Tuning a nanobody against a bacterial DUF3024 protein

The nanobody covers a patch of a bacterial DUF3024 domain-containing protein where helices and strands meet the chain's C-terminal loop. The surface mixes aromatic and aliphatic side chains with charges of both signs. All structures and binding changes described here come from computation, not from laboratory measurement.

Target sequence: MIDNKDIISMAEVQIRSFVESKRPQDIEVRKKLDFGYSWDGQTALLFEIRPQWNNPAHILHIEFAKIKYIKSSKQWKLYWRRASGKWEAYEPIPSSDNLQELITEISHDGYGCFFG

Starting nanobody: QVQLVESGGGLVRPGGSLRLSCAASGSELFLYPVGWYRQAPGKQRELVARIGLMNYANYADSVKGRFTISRDNAKNAVYLQMNSLKPEDTAVYYCNARDRRGGGADYWGQGTQVTVSS

Computed backbone of the complex, before any changes:
């Protein structure tokens, strides 16, 4: 098993690749709906990018998934965002030592937790 | 603004099939999660089927295996194929597009009546 530094250094590449795969190809569509992420070296937040309904000049980041690395256990934890704005553990698979397994789960969205 | 118009309802015998359509104008429907809801007289409106931004479908237990939701971006429409219909499926069916832009209300159609009767 490789150390935390190596795991973390590869993680952003995996997250960026996933998010890029979900971005609309059409630039005009991207003005209405796009996807992005943030990464602080431990936690990724994945979000939709949309103009605000009543003020389109304001661009909203609507967070829908959180993926957090736990160094002590070398595990990734996956959370989804409730309508209330609260983060809850994603009960079908709340953690994994394989980040790609969690990304695949988000992509399939079998319970409508991430993409509605 | 998105305007939603449902169609395809009608009277059908038990065991029959209907295909409901939800046509959108004013915006692209693929920008929204879309759901079919139904409301029988004297009952609360209930979710029947939903299709998300990435086209994964989710169904109420009472319709799993009988109903199929699908999205056709070229026609700017969402469909509900209803097979093996039962009297308890009788309701007004509504299409909903969920607004995720903050502060905006969801968009609802006016509904289409489905009646399953001998």
């Amino acid at each position: 098993m490789i150390d935390n530094k190596d795991i973390i250094s590869m993680a952003e590449v995996q997250i960026r690749s996933f998010v890029e795969s979900k971005r609309p190809q059409d630039i005009e569509v991207r003005k209405k709906l796009d996807f992005g992420y943030s990464w602080d070296g431990q936690t990724a937040l994945l979000f939709e990018i949309r103009p605000q309904w009543n003020n389109p000049a304001h661009i909203l980041h609507i967070e829908f998934a959180k993926i957090k690395y736990i160094k002590s256990s070398k595990q990734w934890k996956l959370y989804w965002r409730r309508a209330s704005g609260k983060w809850e553990a994603y009960e079908p698979i709340p953690s994994s030592d394989n980040l790609q397994e969690l990304i695949t789960e988000i992509s399939h969205d079998g319970y409508g937790c991430f993409f509605g | 603004q998105v305007q939603l118009v449902e169609s395809g309802g009608g009277l059908v015998r038990p065991g029959g099939s209907l295909r409901l359509s939800c046509a959108a104008s004013g915006s692209e429907l693929f920008l929204y999660p879309v759901g079919w809801y139904r409301q029988a007289p004297g009952k609360q409106r209930e979710l029947v089927a939903r299709i998300g931004l990435m086209n994964y479908a989710n169904y109420a237990d009472s319709v799993k295996g009988r109903f199929t939701i699908s999205r056709d971006n070229a026609k700017n429409a969402v469909y509900l194929q209803m097979n093996s219909l039962k009297p308890e499926d009788t309701a007004v069916y509504y299409c909903n597009a969920r607004d995720r832009r903050g502060g905006g209300a969801d968009y609802w159609g006016q509904g289409t009546q489905v009646t399953v009767s001998s």

Residues are numbered sequentially along each chain, not by an antibody scheme. Mutations are always in the nanobody, and each mutant is built on and compared with the working design, the best so far.

The first mutant combines I51R in CDR2, where Ile51 makes no lasting contact, with R101K in CDR3, where Arg101 lies against target Arg50 and Trp53. Predicted binding is essentially unchanged. Arg51 only grazes target Gly116 and Lys101 moves to target Ile62, apparently an even trade. Neither mutation is kept.

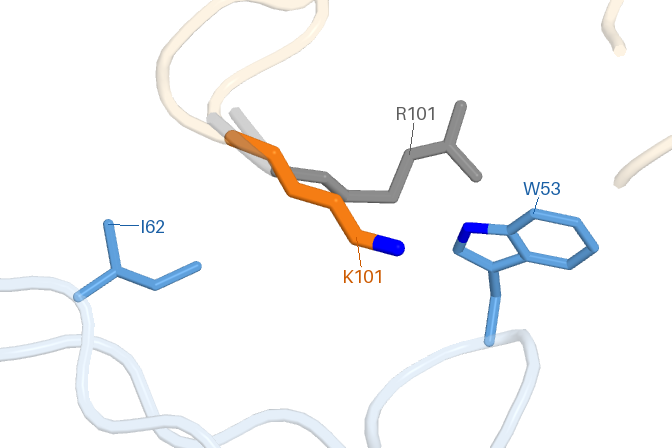
R101K near target Trp53 and Ile62, with the old binder laid onto the new pose, the old side chain gray, the new orange and target residues blue. These views use one predicted model apiece and draw its polar contacts as dashes; some don't hold up in repeat predictions, and the text doesn't count them.

P33L replaces a CDR1 proline resting on target Gly116, and Y56L a CDR2 tyrosine against target Asp109. The mutant ranks far worse and cannot be placed reliably. Losing either the proline's rigidity or the tyrosine's ring could be responsible.

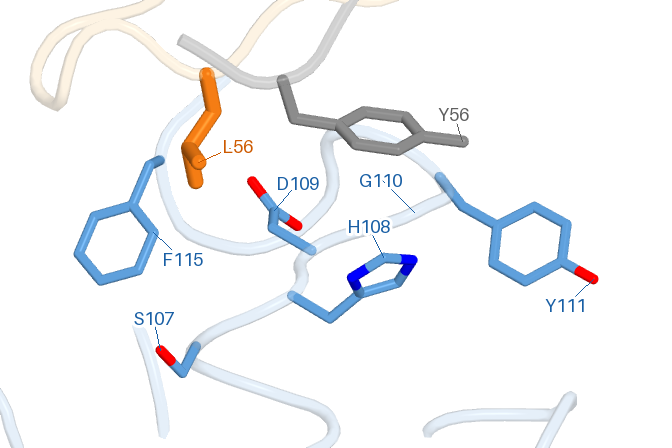
Y56L with target Ser107 through Tyr111 and Phe115.

R50Y changes the nanobody's own Arg50, which just brushes target Gly116, while Y107F changes a CDR3 residue with no stable contact. The ranking hardly moves. Tyr50 sits more fully against Gly116, seemingly to little benefit, and Phe107 stays unengaged, so both are set aside.

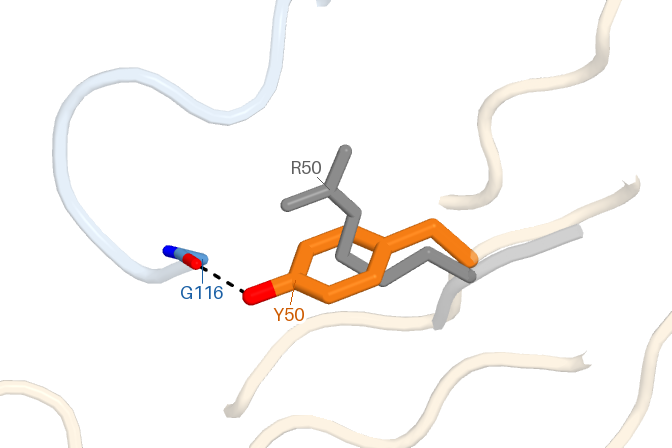
R50Y beside target Gly116.

G52N adds a side chain where CDR2 skims target Phe115 and Gly116. R100S removes an arginine that forms a salt bridge with target Glu48 but also sits near the positive target Arg50. Predicted binding stays level. Asn52 meets Phe115 and Ser100 loses touch with the target. The salt bridge may be worth little, with repulsion offsetting its attraction.

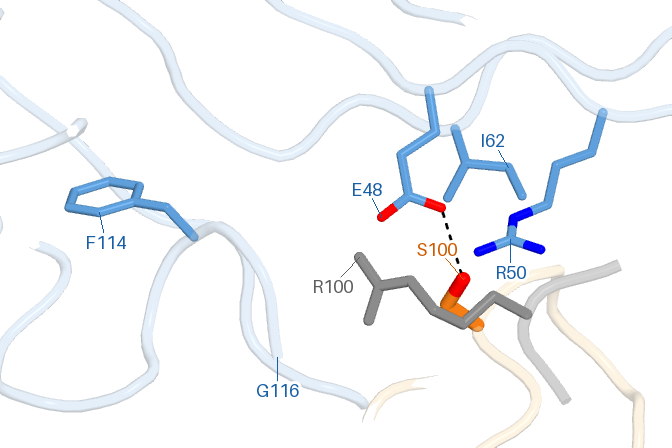
R100S with target Glu48, Arg50 and Ile62.

Next, G52S accompanies L31N. In CDR1, Leu31 lies against target Lys32 and Leu33, and its backbone hydrogen-bonds to target Arg50. This mutant is expected to be a much weaker binder, and its placement is uncertain. Since position 52 has tolerated asparagine, losing the hydrophobic leucine is the likelier cause.

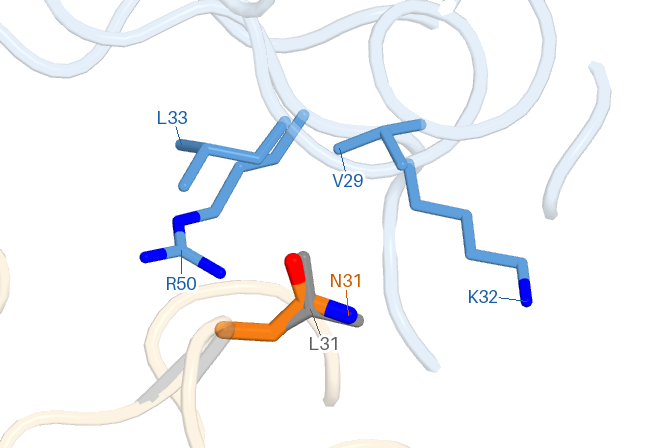
L31N, laid onto the earlier design's pose, with target Val29, Lys32, Leu33 and Arg50.

P33T and G52F alter the proline and glycine facing the end of the target chain. Predicted binding is sharply reduced, and no dependable complex emerges. A rigid phenyl ring may not fit at 52, though this pair cannot separate the two effects.

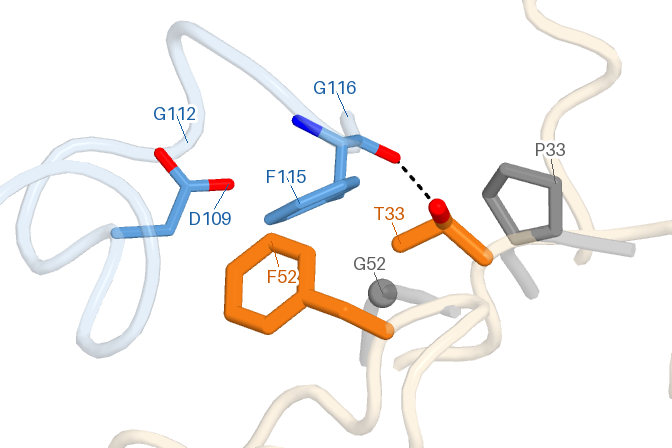
G52F and P33T with target Asp109, Gly112, Phe115 and Gly116.

L53R and M54W change the tip of CDR2. Leu53 contacts target Glu48 and makes a backbone hydrogen bond with Phe115, while Met54 sits among target Lys22, Phe35 and Phe115. The mutant ranks worse. Arg53 pairs with Glu48 but approaches target Arg50, and Trp54 reaches target Phe64, Ile106 and Ser107. The nanobody shifts and its Arg100 loses Glu48, suggesting that the larger residues fit only by disturbing their neighbors.

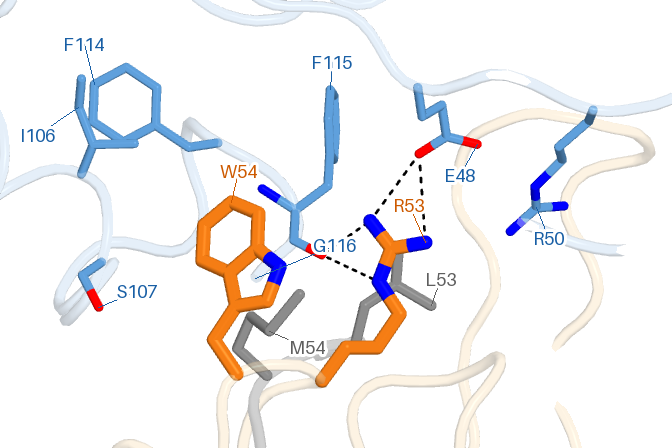
M54W and L53R with target Glu48, Arg50, Ile106, Ser107 and Phe115.

G52L enlarges the glycine near target Phe115, and R101S shortens the arginine against target Arg50 and Trp53. Predicted binding is about the same. Leu52 touches target Asp109, Gly112 and Phe115, while Ser101 bonds backbone to backbone with Trp53. Neither original residue appears essential, but the starting nanobody remains the working design.

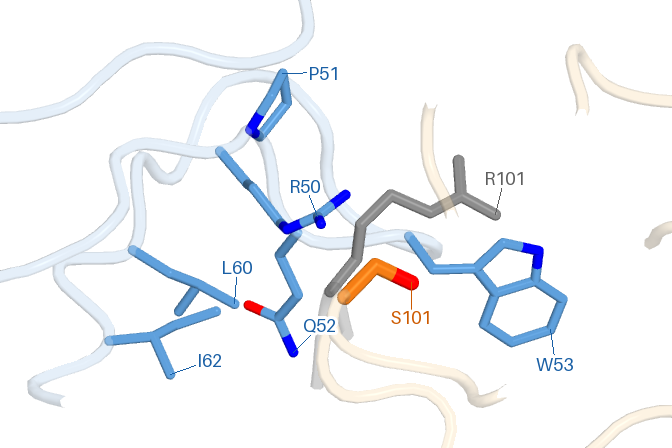
R101S with target Arg50, Trp53 and Ile62.

M54F replaces the methionine among target Lys22, Phe35 and Phe115, and R101H the arginine beside target Arg50 and Trp53. Predicted binding is greatly improved, and this becomes the working design. Phe54 keeps the methionine's partners and adds target Phe18 and Ser107, plausibly filling an aromatic pocket. His101 hydrogen-bonds to target Glu48 and contacts Arg50 and Ile62, probably with less repulsion than arginine. Nanobody Arg50 also gains a salt bridge with target Asp109. Either mutation, or both, could drive the gain.

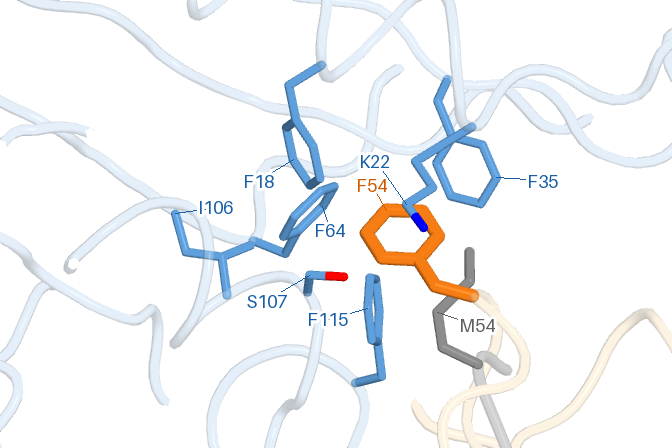
M54F with target Phe18, Lys22, Phe35, Ser107 and Phe115.

P33T returns, now with G52D. In the working design Pro33 touches target Phe115, and Gly52 has no lasting partner. The mutant ranks better, and both mutations are carried forward. Thr33 hydrogen-bonds to the backbone of Phe115, which proline cannot do. Asp52 lies against Phe115, despite the like charge of target Asp109 nearby. Phe54 now reaches target Phe64, and Tyr56 hydrogen-bonds to target His108. Threonine's earlier setback therefore probably reflects Phe52 or the different background.

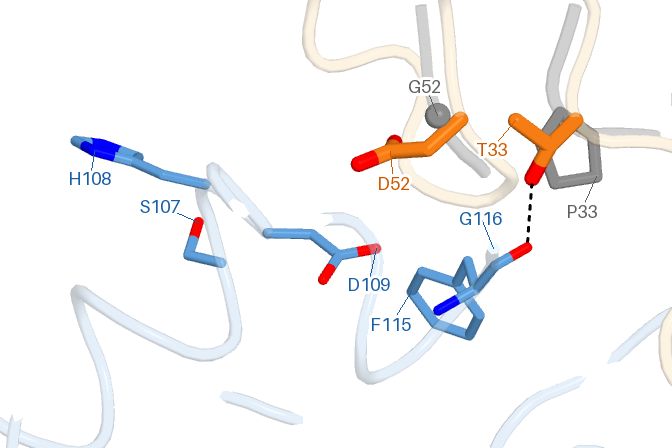
P33T and G52D with target Asp109, Phe115 and Gly116.

F54P and Y56Q remove the ring in the pocket and the ring against target His108. Predicted binding falls steeply. Pro54 retains only target Lys22, and Gln56 scarcely reaches target Ser107. Emptying the pocket is probably costly, and proline may also distort the loop.

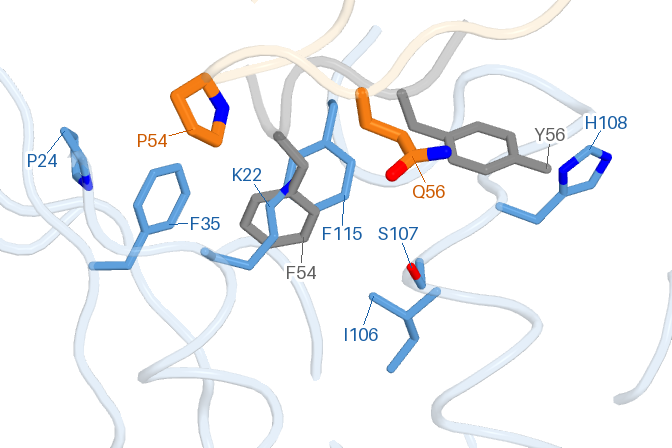
F54P and Y56Q with target Lys22, Phe35, Ser107, His108 and Phe115.

R100L replaces an arginine that now touches target Phe115 and hydrogen-bonds to the Phe114 backbone, while G102D changes a CDR3 glycine with no regular contact. The two designs rank alike, so the working design stands. Leu100 rests on Phe115 and Gly116, and Asp102 finds no partner. Nonpolar contact, or a new salt bridge from nanobody Asp99 to target Arg50, may offset the lost bond.

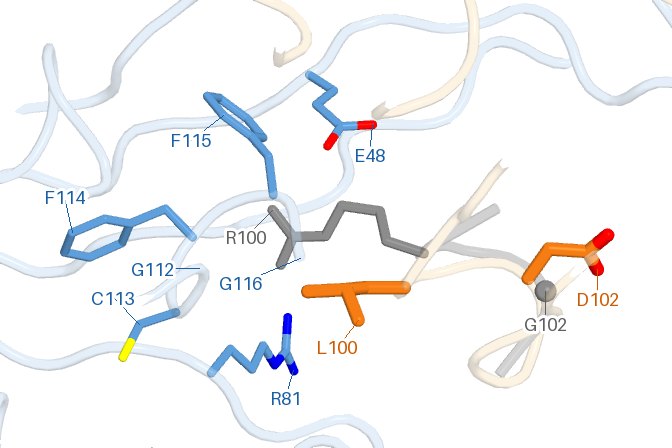
R100L and G102D with target Glu48, Phe114, Phe115 and Gly116.

E28W removes a CDR1 salt bridge to target Lys32, and Y56N shrinks the tyrosine bonded to target His108. The result is expected to be a far weaker binder. Trp28 still touches Lys32 but cannot pair with its charge, and Asn56 bonds to the His108 backbone without the ring's broad contact. Nanobody Leu31 also loses Lys32, so both ends of the interface may suffer.

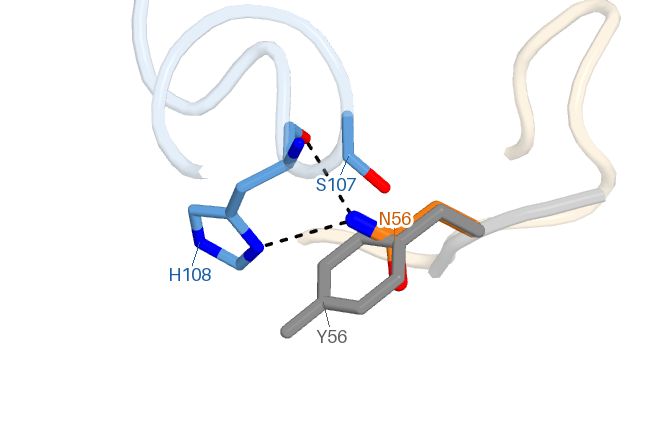
Y56N with target Ser107 and His108.

L31F enlarges the leucine against target Lys32, and F54M restores methionine in the pocket. Predicted binding is reduced. Phe31 adds contact with target Leu33 and Arg50, but Met54 misses target Phe64 and Ser107, and nanobody Glu28 rests less on Lys32. This fits a preference for phenylalanine at 54, although Phe31 may share the cost.

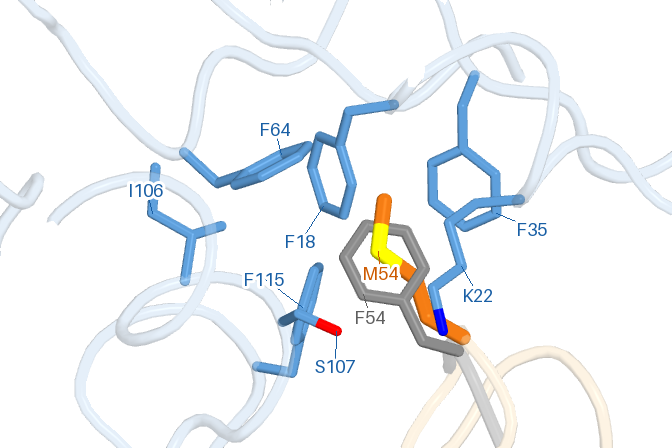
F54M with target Phe18, Phe35, Phe64, Ser107 and Phe115.

L31Y and F54Y put tyrosine at the same two sites, against target Lys32 and in the pocket. This mutant ranks much worse. Tyr31 keeps Lys32 but loses the backbone bond to target Arg50, and Tyr54 holds only target Lys22 and Phe115. The pocket's hydrophobic interior probably accommodates a hydroxyl poorly.

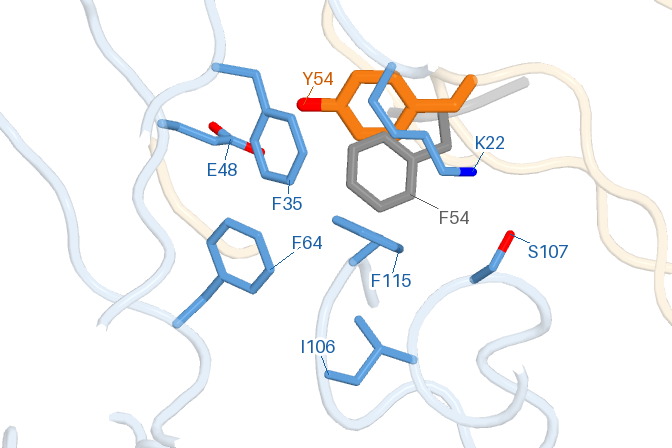
F54Y with target Lys22, Phe35, Phe64 and Phe115.

F30L trims a CDR1 ring spanning target Val29, Lys32 and Leu33, while F54R puts a charge in place of the pocket's phenylalanine. Predicted binding drops heavily, with no trustworthy placement. Arginine likely clashes with a greasy site bordered by target Lys22, and the smaller Leu30 may add to the loss.

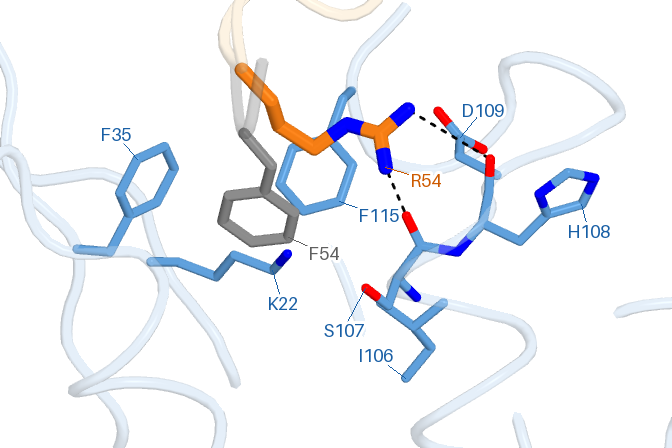
F54R with target Lys22, Phe35, Ile106 and Phe115.

T33Q and R50Y replace nanobody residues that hydrogen-bond to the target backbone, at Phe115 and Asp109 respectively. The mutant ranks far worse, and its binding mode is unresolved. Tyr50 was tolerated in the starting design, so either glutamine is too long at 33 or nanobody Arg50 has since become important.

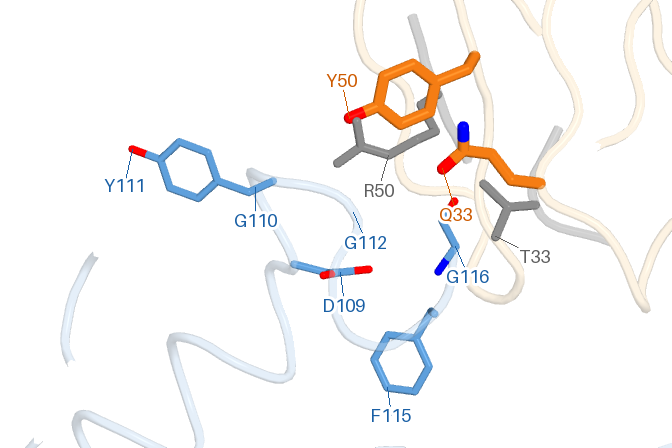
R50Y and T33Q with target Asp109, Gly110, Phe115 and Gly116.

R50H changes that same arginine bonded to target Asp109, and L53F enlarges a leucine lying among target Phe35, Glu48 and Phe115. Predicted binding is greatly reduced. His50 only skims the loop around Asp109. Phe53 turns toward target Pro24, Val29 and Leu33, while nanobody Phe30 and Leu31 both lose target Lys32, suggesting that the ring crowds CDR1.

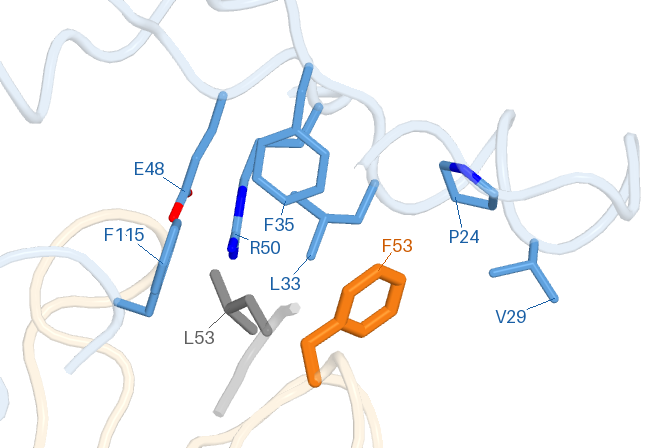
L53F with target Pro24, Val29, Leu33 and Phe35.

The best design overall carries P33T, G52D, M54F and R101H. It is expected to be a much stronger binder than the starting nanobody, and its interface is predicted with confidence.

Final nanobody: QVQLVESGGGLVRPGGSLRLSCAASGSELFLYTVGWYRQAPGKQRELVARIDLFNYANYADSVKGRFTISRDNAKNAVYLQMNSLKPEDTAVYYCNARDRHGGGADYWGQGTQVTVSS

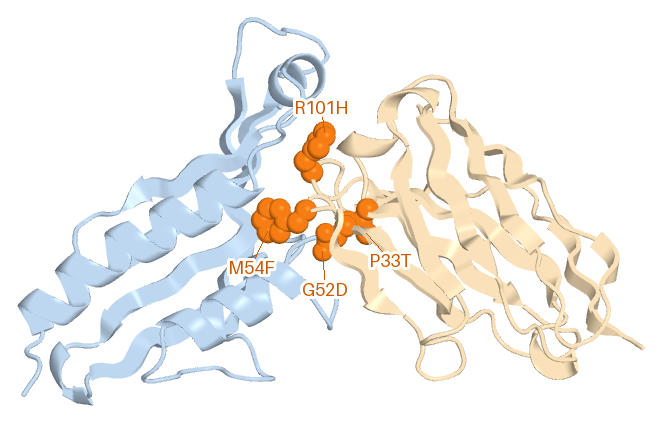
The whole final complex, target pale blue and nanobody pale orange, with side chains that differ from the start as orange spheres.

Because the mutations come in pairs, each positional preference is an inference. The predictions most clearly favor phenylalanine at nanobody position 54, in the pocket formed by target Phe18, Lys22, Phe35, Phe64, Ser107 and Phe115. Mutants with proline, tyrosine, arginine or tryptophan there all rank worse. Beside it, they favor leucine at 53 over bulkier residues, and an aromatic hydrogen-bonding Tyr56 against target His108.

Around target Lys32, the favored CDR1 offers an acidic Glu28 and hydrophobic Phe30 and Leu31. The target's terminal loop appears to suit backbone hydrogen bonds from a compact Thr33 and a long Arg50, with Asp52 alongside. Histidine is favored at 101, while 100 and 102 seem permissive. The predictions argue against polar groups in the pocket, long side chains at 33, and bulk that gains contacts by displacing its neighbors.